Mutating a minibinder against a GyrI-like protein

The binder covers a largely hydrophobic surface on a GyrI-like domain-containing protein from Aliiroseovarius sp. One side offers a helix bearing proline and aromatic side chains, the other a patch rich in methionine and valine, and acidic residues lie around them. The binder, a 68-residue minibinder, lays its third helix across this surface, supported by two other helices and a C-terminal tail.

Target sequence: MVALPSPEFVDAPARCFVGLSDRFTKDTVGKIPALYERFFQAQFCPEHGLCGALFGISYNSAPEGFDYAVAVEVTGNGAVPEGACRIGTVAGRYAVFRHRGPVMEIPQLFEAIFNDWMPGAGVELAEGPVFECYPEDPDCDASDEAGMVMRYEIWVPVKG

Starting binder sequence: NELAEYQQEQWDSMPERMKEAFFEYLEENPDLSDEEFLRAFQYLIIRYLMRRWRRSGRLFNWLEGELQ

This is the structural model for those sequences.
């Protein structure tokens, strides 16, 4: 059982990302890793790209499915590579859950956030994407032979 | 099917230590639903891909950014 860290509440501006996106259902979420592989194979270097982190962005959620993008942040309008798309997050308040641990724990963190923490804290989900941030951490990669541990953040838009 | 073949290919390519860590996770979490298992396995594959592409040098090119 993974313990959910206390979130940091952050007021963030609208942010812009460039990456690869696709739509997934309960039956096709298993294909999300292939989207990551396509992103890495494409060796994206978007104009005005910010280095240091990779993002997984969930948006346009509905009962039947959701869109998911693998992306990097950009600071302005630039050329979007062929086959890529631009994804934006909304300005507003976010609960940011920062964690370091085995990546297999991430689904348990998502369940803890939505099923336990939000109801218990009286926090409501706001409109807009929910996203994962994977900052570059070369020291972690060098020291963890199994390669399962990483630093990551879960950004949840919240009302208020 | 195509999804199962992809998953098997990624599993077969993983270092043994990653597989062992996943088995330890499963031992620590014996009551995972099928959906929970699939999600954990997805993140395992994603992490494997991140490490594989970083070691090839290709991930570093865009993660380091062209800050110039």
């Amino acid at each position: 059982m993974v313990a959910l860290p206390s979130p940091e509440f952050v007021d963030a501006p609208a942010r812009c990302f460039v990456g690869l996106s696709d739509r997934f259902t309960k039956d096709t979420v298993g294909k999300i890793p292939a989207l990551y592989e396509r992103f890495f194979q494409a060796q994206f270097c978007p104009e005005h790209g910010l280095c240091g982190a990779l993002f997984g962005i969930s948006y346009n959620s509905a009962p039947e499915g959701f869109d998911y993008a693998v992306a990097v942040e950009v600071t302005g309008n630039g050329a979007v590579p062929e086959g890529a798309c631009r994804i934006g997050t909304v300005a507003g308040r976010y609960a940011v859950f920062r964690h370091r641990g085995p990546v297999m724990e991430i689904p348990q963190l998502f369940e803890a956030i939505f099923n336990d923490w939000m109801p218990g804290a009286g926090v409501e989900l706001a409109e807009g994407p929910v996203f994962e941030c994977y900052p570059e951490d070369p020291d972690c990669d060098a020291s963890d032979e199994a390669g399962m541990v990483m630093r990551y953040e879960i950004w949840v838009p919240v009302k208020g | 099917n195509e999804l199962a073949e992809y998953q098997q290919e990624q599993w077969d390519s993983m270092p043994e230590r990653m597989k062992e860590a996943f088995f330890e996770y499963l031992e620590e979490n014996p009551d995972l639903s099928d959906e929970e298992f699939l999600r954990a396995f997805q993140y395992l594959i994603i992490r494997y891909l991140m490490r594989r592409w970083r070691r090839s040098g290709r991930l570093f090119n865009w993660l380091e950014g062209e800050l110039q």

All structures and effects of mutations described here are computed predictions, not measurements. Each variant is built on the running best, initially the starting binder, and its mutations are carried forward only if predicted binding improves.

The first variant, Tyr6Gln, is predicted to reduce affinity. In the binder's first helix, Tyr6 rests against target Pro33 and Ala34 and hydrogen-bonds to target Glu37. Glutamine hardly reaches this surface, which suggests that a flexible amide cannot replace the broad ring and its hydroxyl.

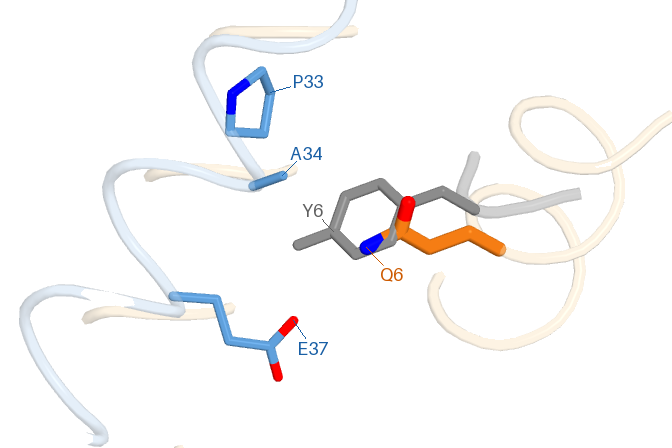
Tyr6Gln beside target Pro33, Ala34 and Glu37, with the old side chain gray, the new one orange and target residues blue. Here and below, any dashes link polar atoms that lie close in one sampled model; the text follows the consensus of the predictions, so the two can differ.

Relative to the running best, Arg58Glu seems to leave modelled complex formation unaffected. This tail arginine lies against target Gln43, which glutamate only grazes. Tolerance of a charge reversal suggests that charge matters little here.

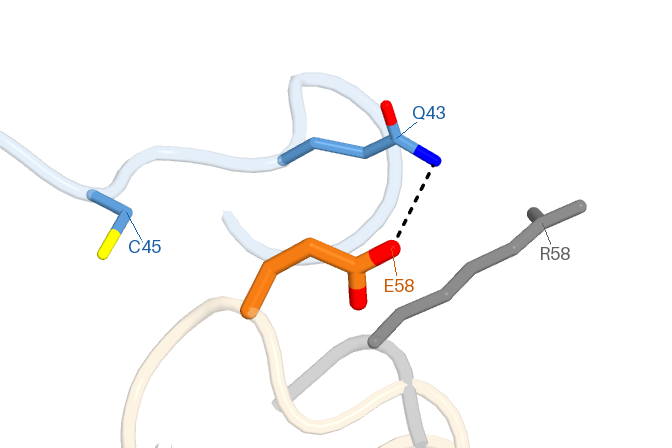
Arg58Glu with target Gln43 and Cys45.

Once Leu49Arg is introduced, the binder is predicted to bind far more loosely. Leu49, on the third helix, fits against target Pro33, Glu37 and Phe40. Arginine forms a salt bridge with that glutamate but loses the proline, and the binder shifts, breaking the hydrogen bond from its Tyr43 to target Glu132. The ion pair probably cannot repay the disturbed hydrophobic packing.

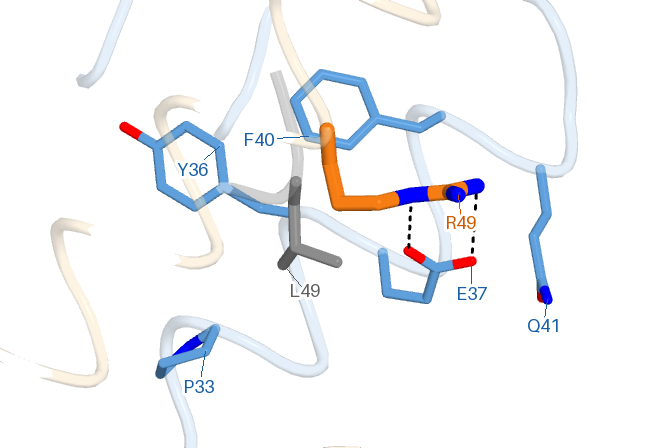
Leu49Arg with target Pro33, Glu37 and Phe40.

In silico, the Asn29Arg variant's affinity is on par with the running best. In the loop after the binder's second helix, a hydrogen bond to target Gln108 gives way to a salt bridge with target Glu105, apparently an even trade.

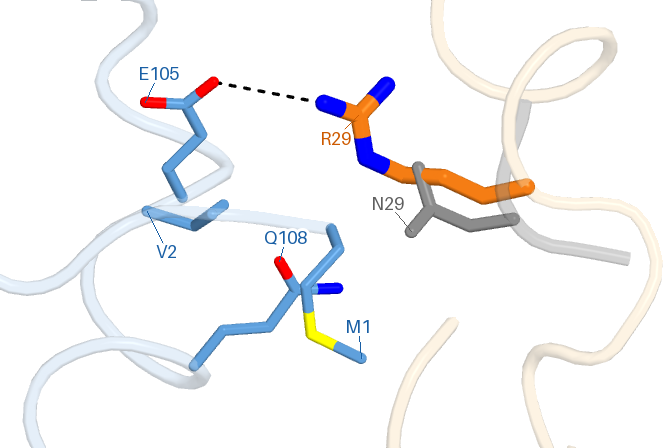
Asn29Arg with target Glu105 and Gln108.

With Tyr25Trp, the binder is expected to bind more avidly, and this variant becomes the running best. The second-helix tyrosine touches target Met104 and hydrogen-bonds to its backbone. Tryptophan gives up the bond but keeps the packing, and binder Leu44 now meets the same methionine. A larger aromatic face may enclose this flexible, nonpolar side chain better.

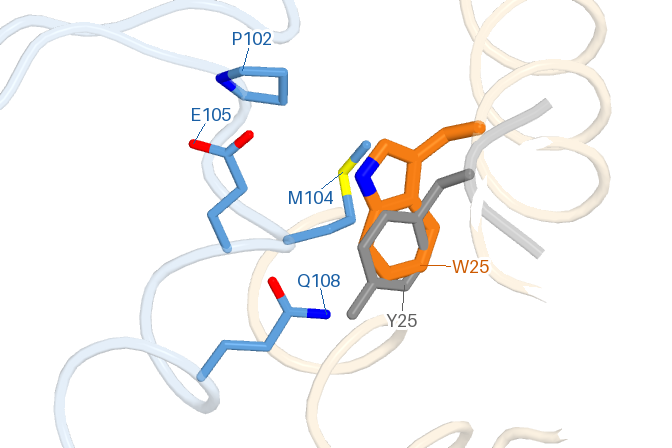
Tyr25Trp with target Pro102, Met104, Glu105 and Gln108.

The Arg17Ser variant's predicted binding is judged equivalent to that of the running best. There, the second-helix arginine only skims target Glu145 and Ala146. Serine does the same, so shortening the side chain sacrifices little contact.

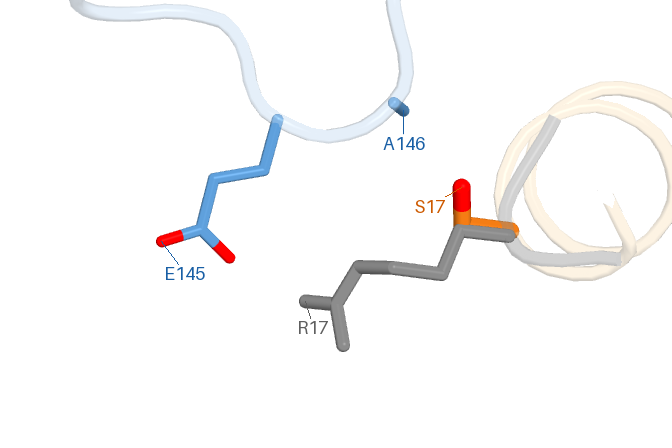
Arg17Ser with target Glu145 and Ala146.

Arg17Lys is classed as neutral for predicted affinity. Lysine turns the arginine's glancing contact into a salt bridge with target Glu145. Ion pairs must compete with water, which may explain why this one brings no clear benefit.

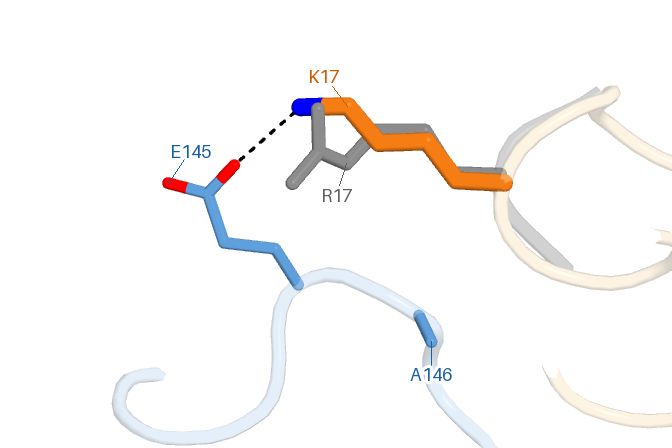
Arg17Lys with target Glu145 and Ala146.

Compared with the running best, Leu59Met appears to leave predicted complex formation unchanged. The tail leucine leans on target Leu54, whereas methionine finds no lasting partner. That hydrophobic contact seems dispensable.

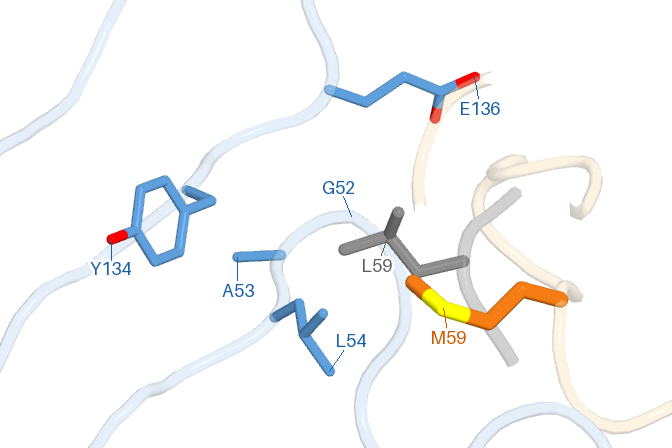
Leu59Met with target Leu54, Tyr134 and Glu136.

With Glu66Phe in place, the binder is predicted to bind as before. Neither side chain at this tail position settles on the target, so the added ring has no evident way to contribute.

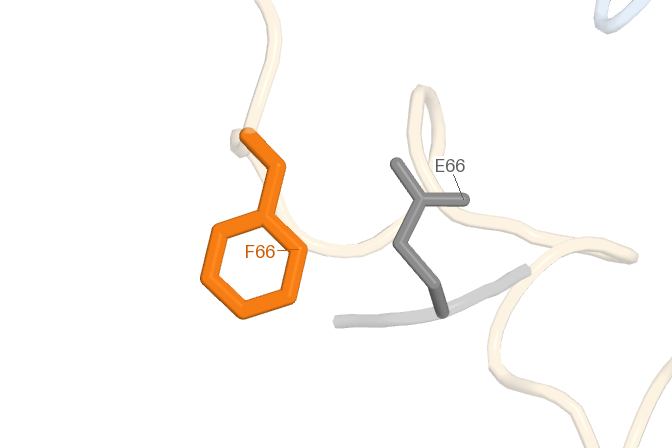
Glu66Phe, with the old binder laid onto the new pose and no target residue near enough to draw.

The computed affinity of the variant combining Met18Thr, Ile46Phe and Arg47Met declines sharply. On the second helix, Thr18 loses the contact with target Gly147. On the third, Phe46 keeps target Tyr36 but trades target Pro33 for Tyr134 and Met150. Binder Met47 preserves arginine's nonpolar contacts, yet loses its salt bridge to target Asp141 and its hydrogen bonds to the target backbone at Gly147 and Val149. Lost polar anchoring and a bulky ring are both plausible causes, but neither is tested alone.

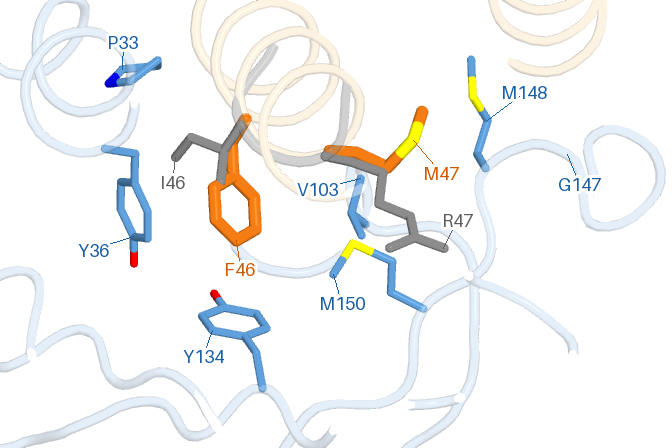
Arg47Met and Ile46Phe with target Pro33, Tyr36, Val103, Tyr134, Met148 and Met150.

With Gln7His, Arg47Lys and Leu63Ala, modelling suggests that the binder may well bind just as before. Lys47 retains a positive charge and the packing against target Val103, Met148 and Met150, although it too lacks arginine's salt bridge and hydrogen bonds. In the first helix, His7 gains a hydrogen bond to the backbone of target Gly30, and in the tail Ala63 meets target Gly49. Either arginine's polar bonds are not essential or the gains offset their loss.

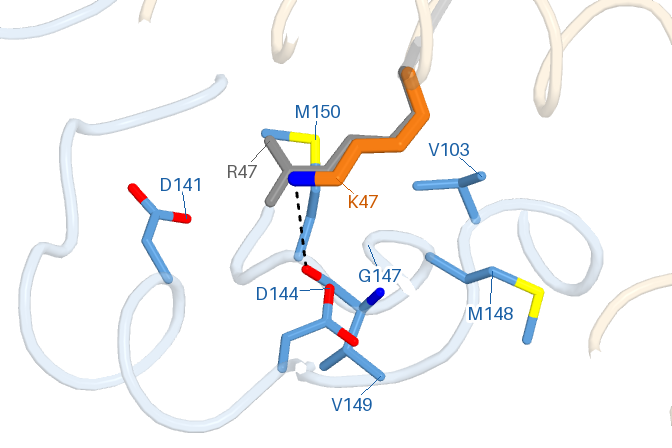
Arg47Lys with target Val103, Asp141, Met148 and Met150.

The variant carrying Trp25Leu, Arg54His and Leu63Met is judged worse in predicted binding. Leu25 touches target Met104 and Glu105 but has no aromatic face to offer. His54, late in the third helix, loses arginine's salt bridge to target Glu136, while binder position 63 remains without a steady partner. The first two mutations are the likelier causes, though their effects cannot be separated.

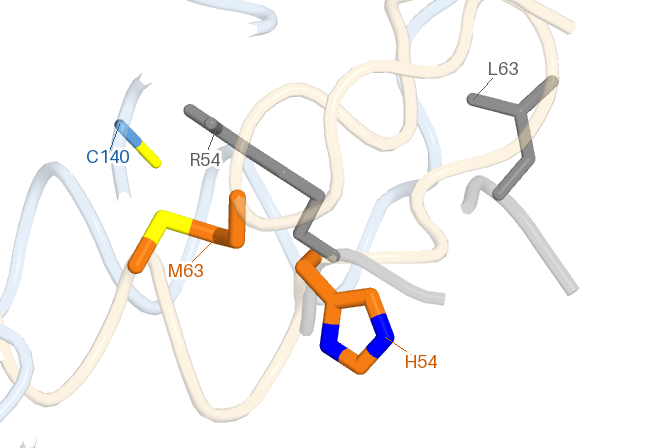
Leu63Met and Arg54His with target Cys140, the old binder laid onto the new pose.

Together, Tyr43His, Leu44Pro and Phe60Asn are predicted to reduce affinity greatly. His43 still sits against target Val103, Ile106 and Pro107 but lacks tyrosine's hydrogen bond to target Glu132. Pro44 maintains contact with target Met104, yet proline has no backbone amide hydrogen and may distort the third helix. In the tail, Asn60 loses only a faint contact with target Cys51. Helix strain and the missing bond could both contribute.

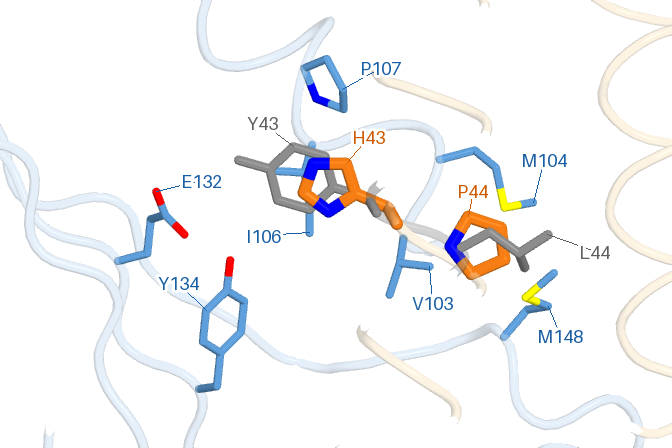
Tyr43His and Leu44Pro with target Val103, Met104, Ile106, Pro107 and Glu132.

Relative to the running best, Arg39Leu, Leu59Gly and Glu64Phe seem to leave modelled complex formation unaffected. On the third helix, Leu39 covers target Pro107 as arginine did, suggesting that a hydrocarbon chain suffices. In the tail, Gly59 gives up target Leu54, and position 64 has no stable contact before or after.

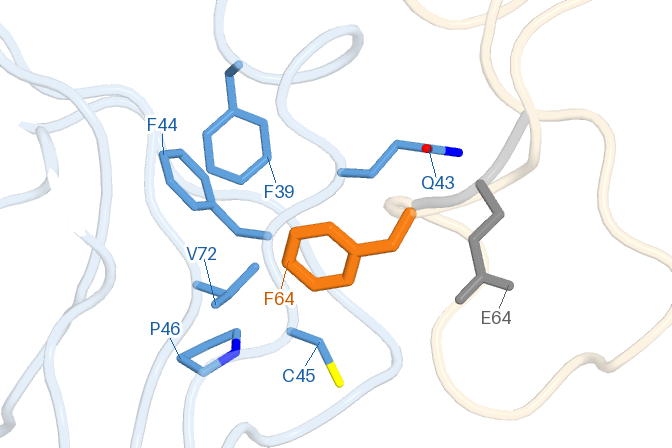
Glu64Phe with target Phe39, Phe44, Cys45 and Val72, the old binder laid onto the new pose.

Once Leu3Ile, Ala21Gly and Trp62Gly are introduced, the binder is predicted to bind more tightly, and all three join Tyr25Trp in the running best. In the first helix, Ile3 keeps leucine's contacts with target Gly30 and Lys31. Gly21, in the second, largely withdraws from target Met148, and Gly62 in the tail loses target Phe39. These local changes do not explain the gain. Elsewhere, binder Phe60 now reaches target Phe40 and binder Leu59 meets target Glu136, so a more flexible tail may settle better, but no single mutation can be credited.

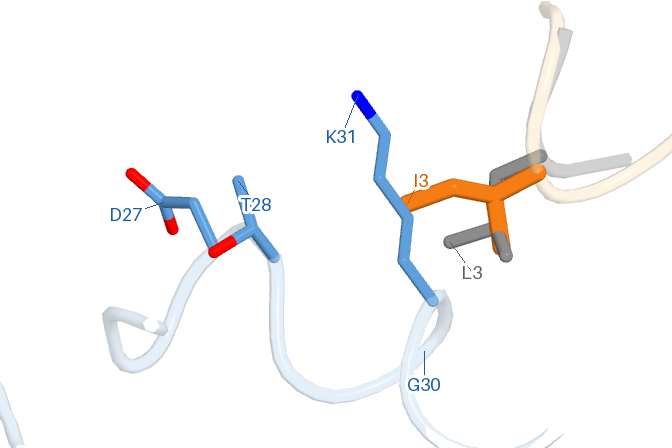
Leu3Ile with target Asp27, Thr28, Gly30 and Lys31.

In silico, the variant with Trp53Ala, Phe60Trp and Glu64Phe roughly matches the running best in affinity. Ala53, on the third helix, keeps target Phe40 but loses target Gln43. In the tail, Trp60 exchanges target Phe40 and Leu54 for Gly52 and Pro135, and Phe64 newly engages target Cys51, Ala53 and Val72. Binder Arg54 also loses its salt bridge, so gains and losses may cancel.

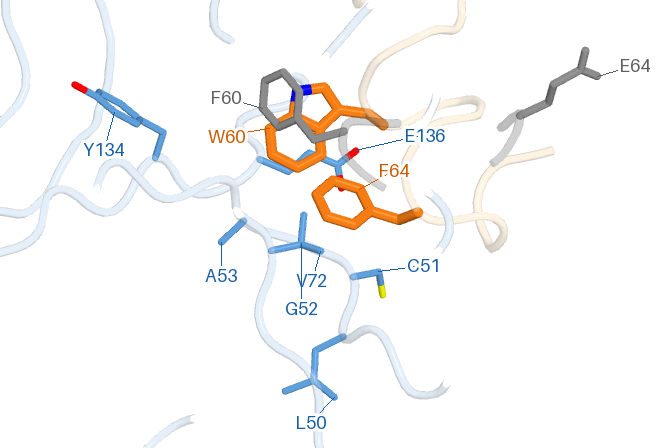
Phe60Trp and Glu64Phe with target Cys51, Gly52, Ala53, Val72 and Glu136, the old binder laid onto the new pose.

The best design overall carries Leu3Ile, Ala21Gly, Tyr25Trp and Trp62Gly. It is predicted to bind better than the starting binder, and its interface is modelled with confidence.

Final binder sequence: NEIAEYQQEQWDSMPERMKEGFFEWLEENPDLSDEEFLRAFQYLIIRYLMRRWRRSGRLFNGLEGELQ

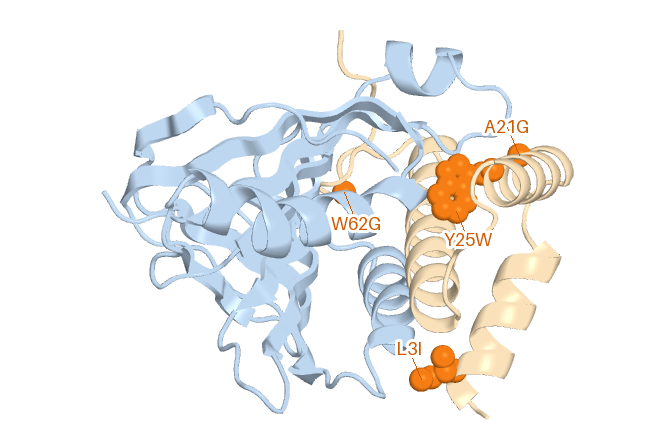
The final complex, with the target pale blue, the binder pale orange and side chains that differ from the start as orange spheres.

Against this target, the predictions favor an unbroken third helix that presents nonpolar side chains, Ile46, Leu49 and Met50, to the patch around target Pro33, Tyr36 and Phe40. On the same helix, Tyr43 and a long, positively charged residue at position 47 cover the region around target Val103, while Arg54 pairs with target Glu136, although these three positions are changed only alongside others. Single mutations support aromatic rings on the flanking helices: Tyr6 against target Pro33 and Glu37, and Trp25 against target Met104.

Binder positions 17, 29, 58, 59 and 66 tolerate the substitutions tried, and the tail may benefit from glycine at position 62, with Phe60 lying against the target. New salt bridges alone bring no predicted gain. The clearest thing to avoid is arginine in place of binder Leu49. The combined variants also caution against proline within the third helix, and against enlarging position 46 while removing the charge at position 47.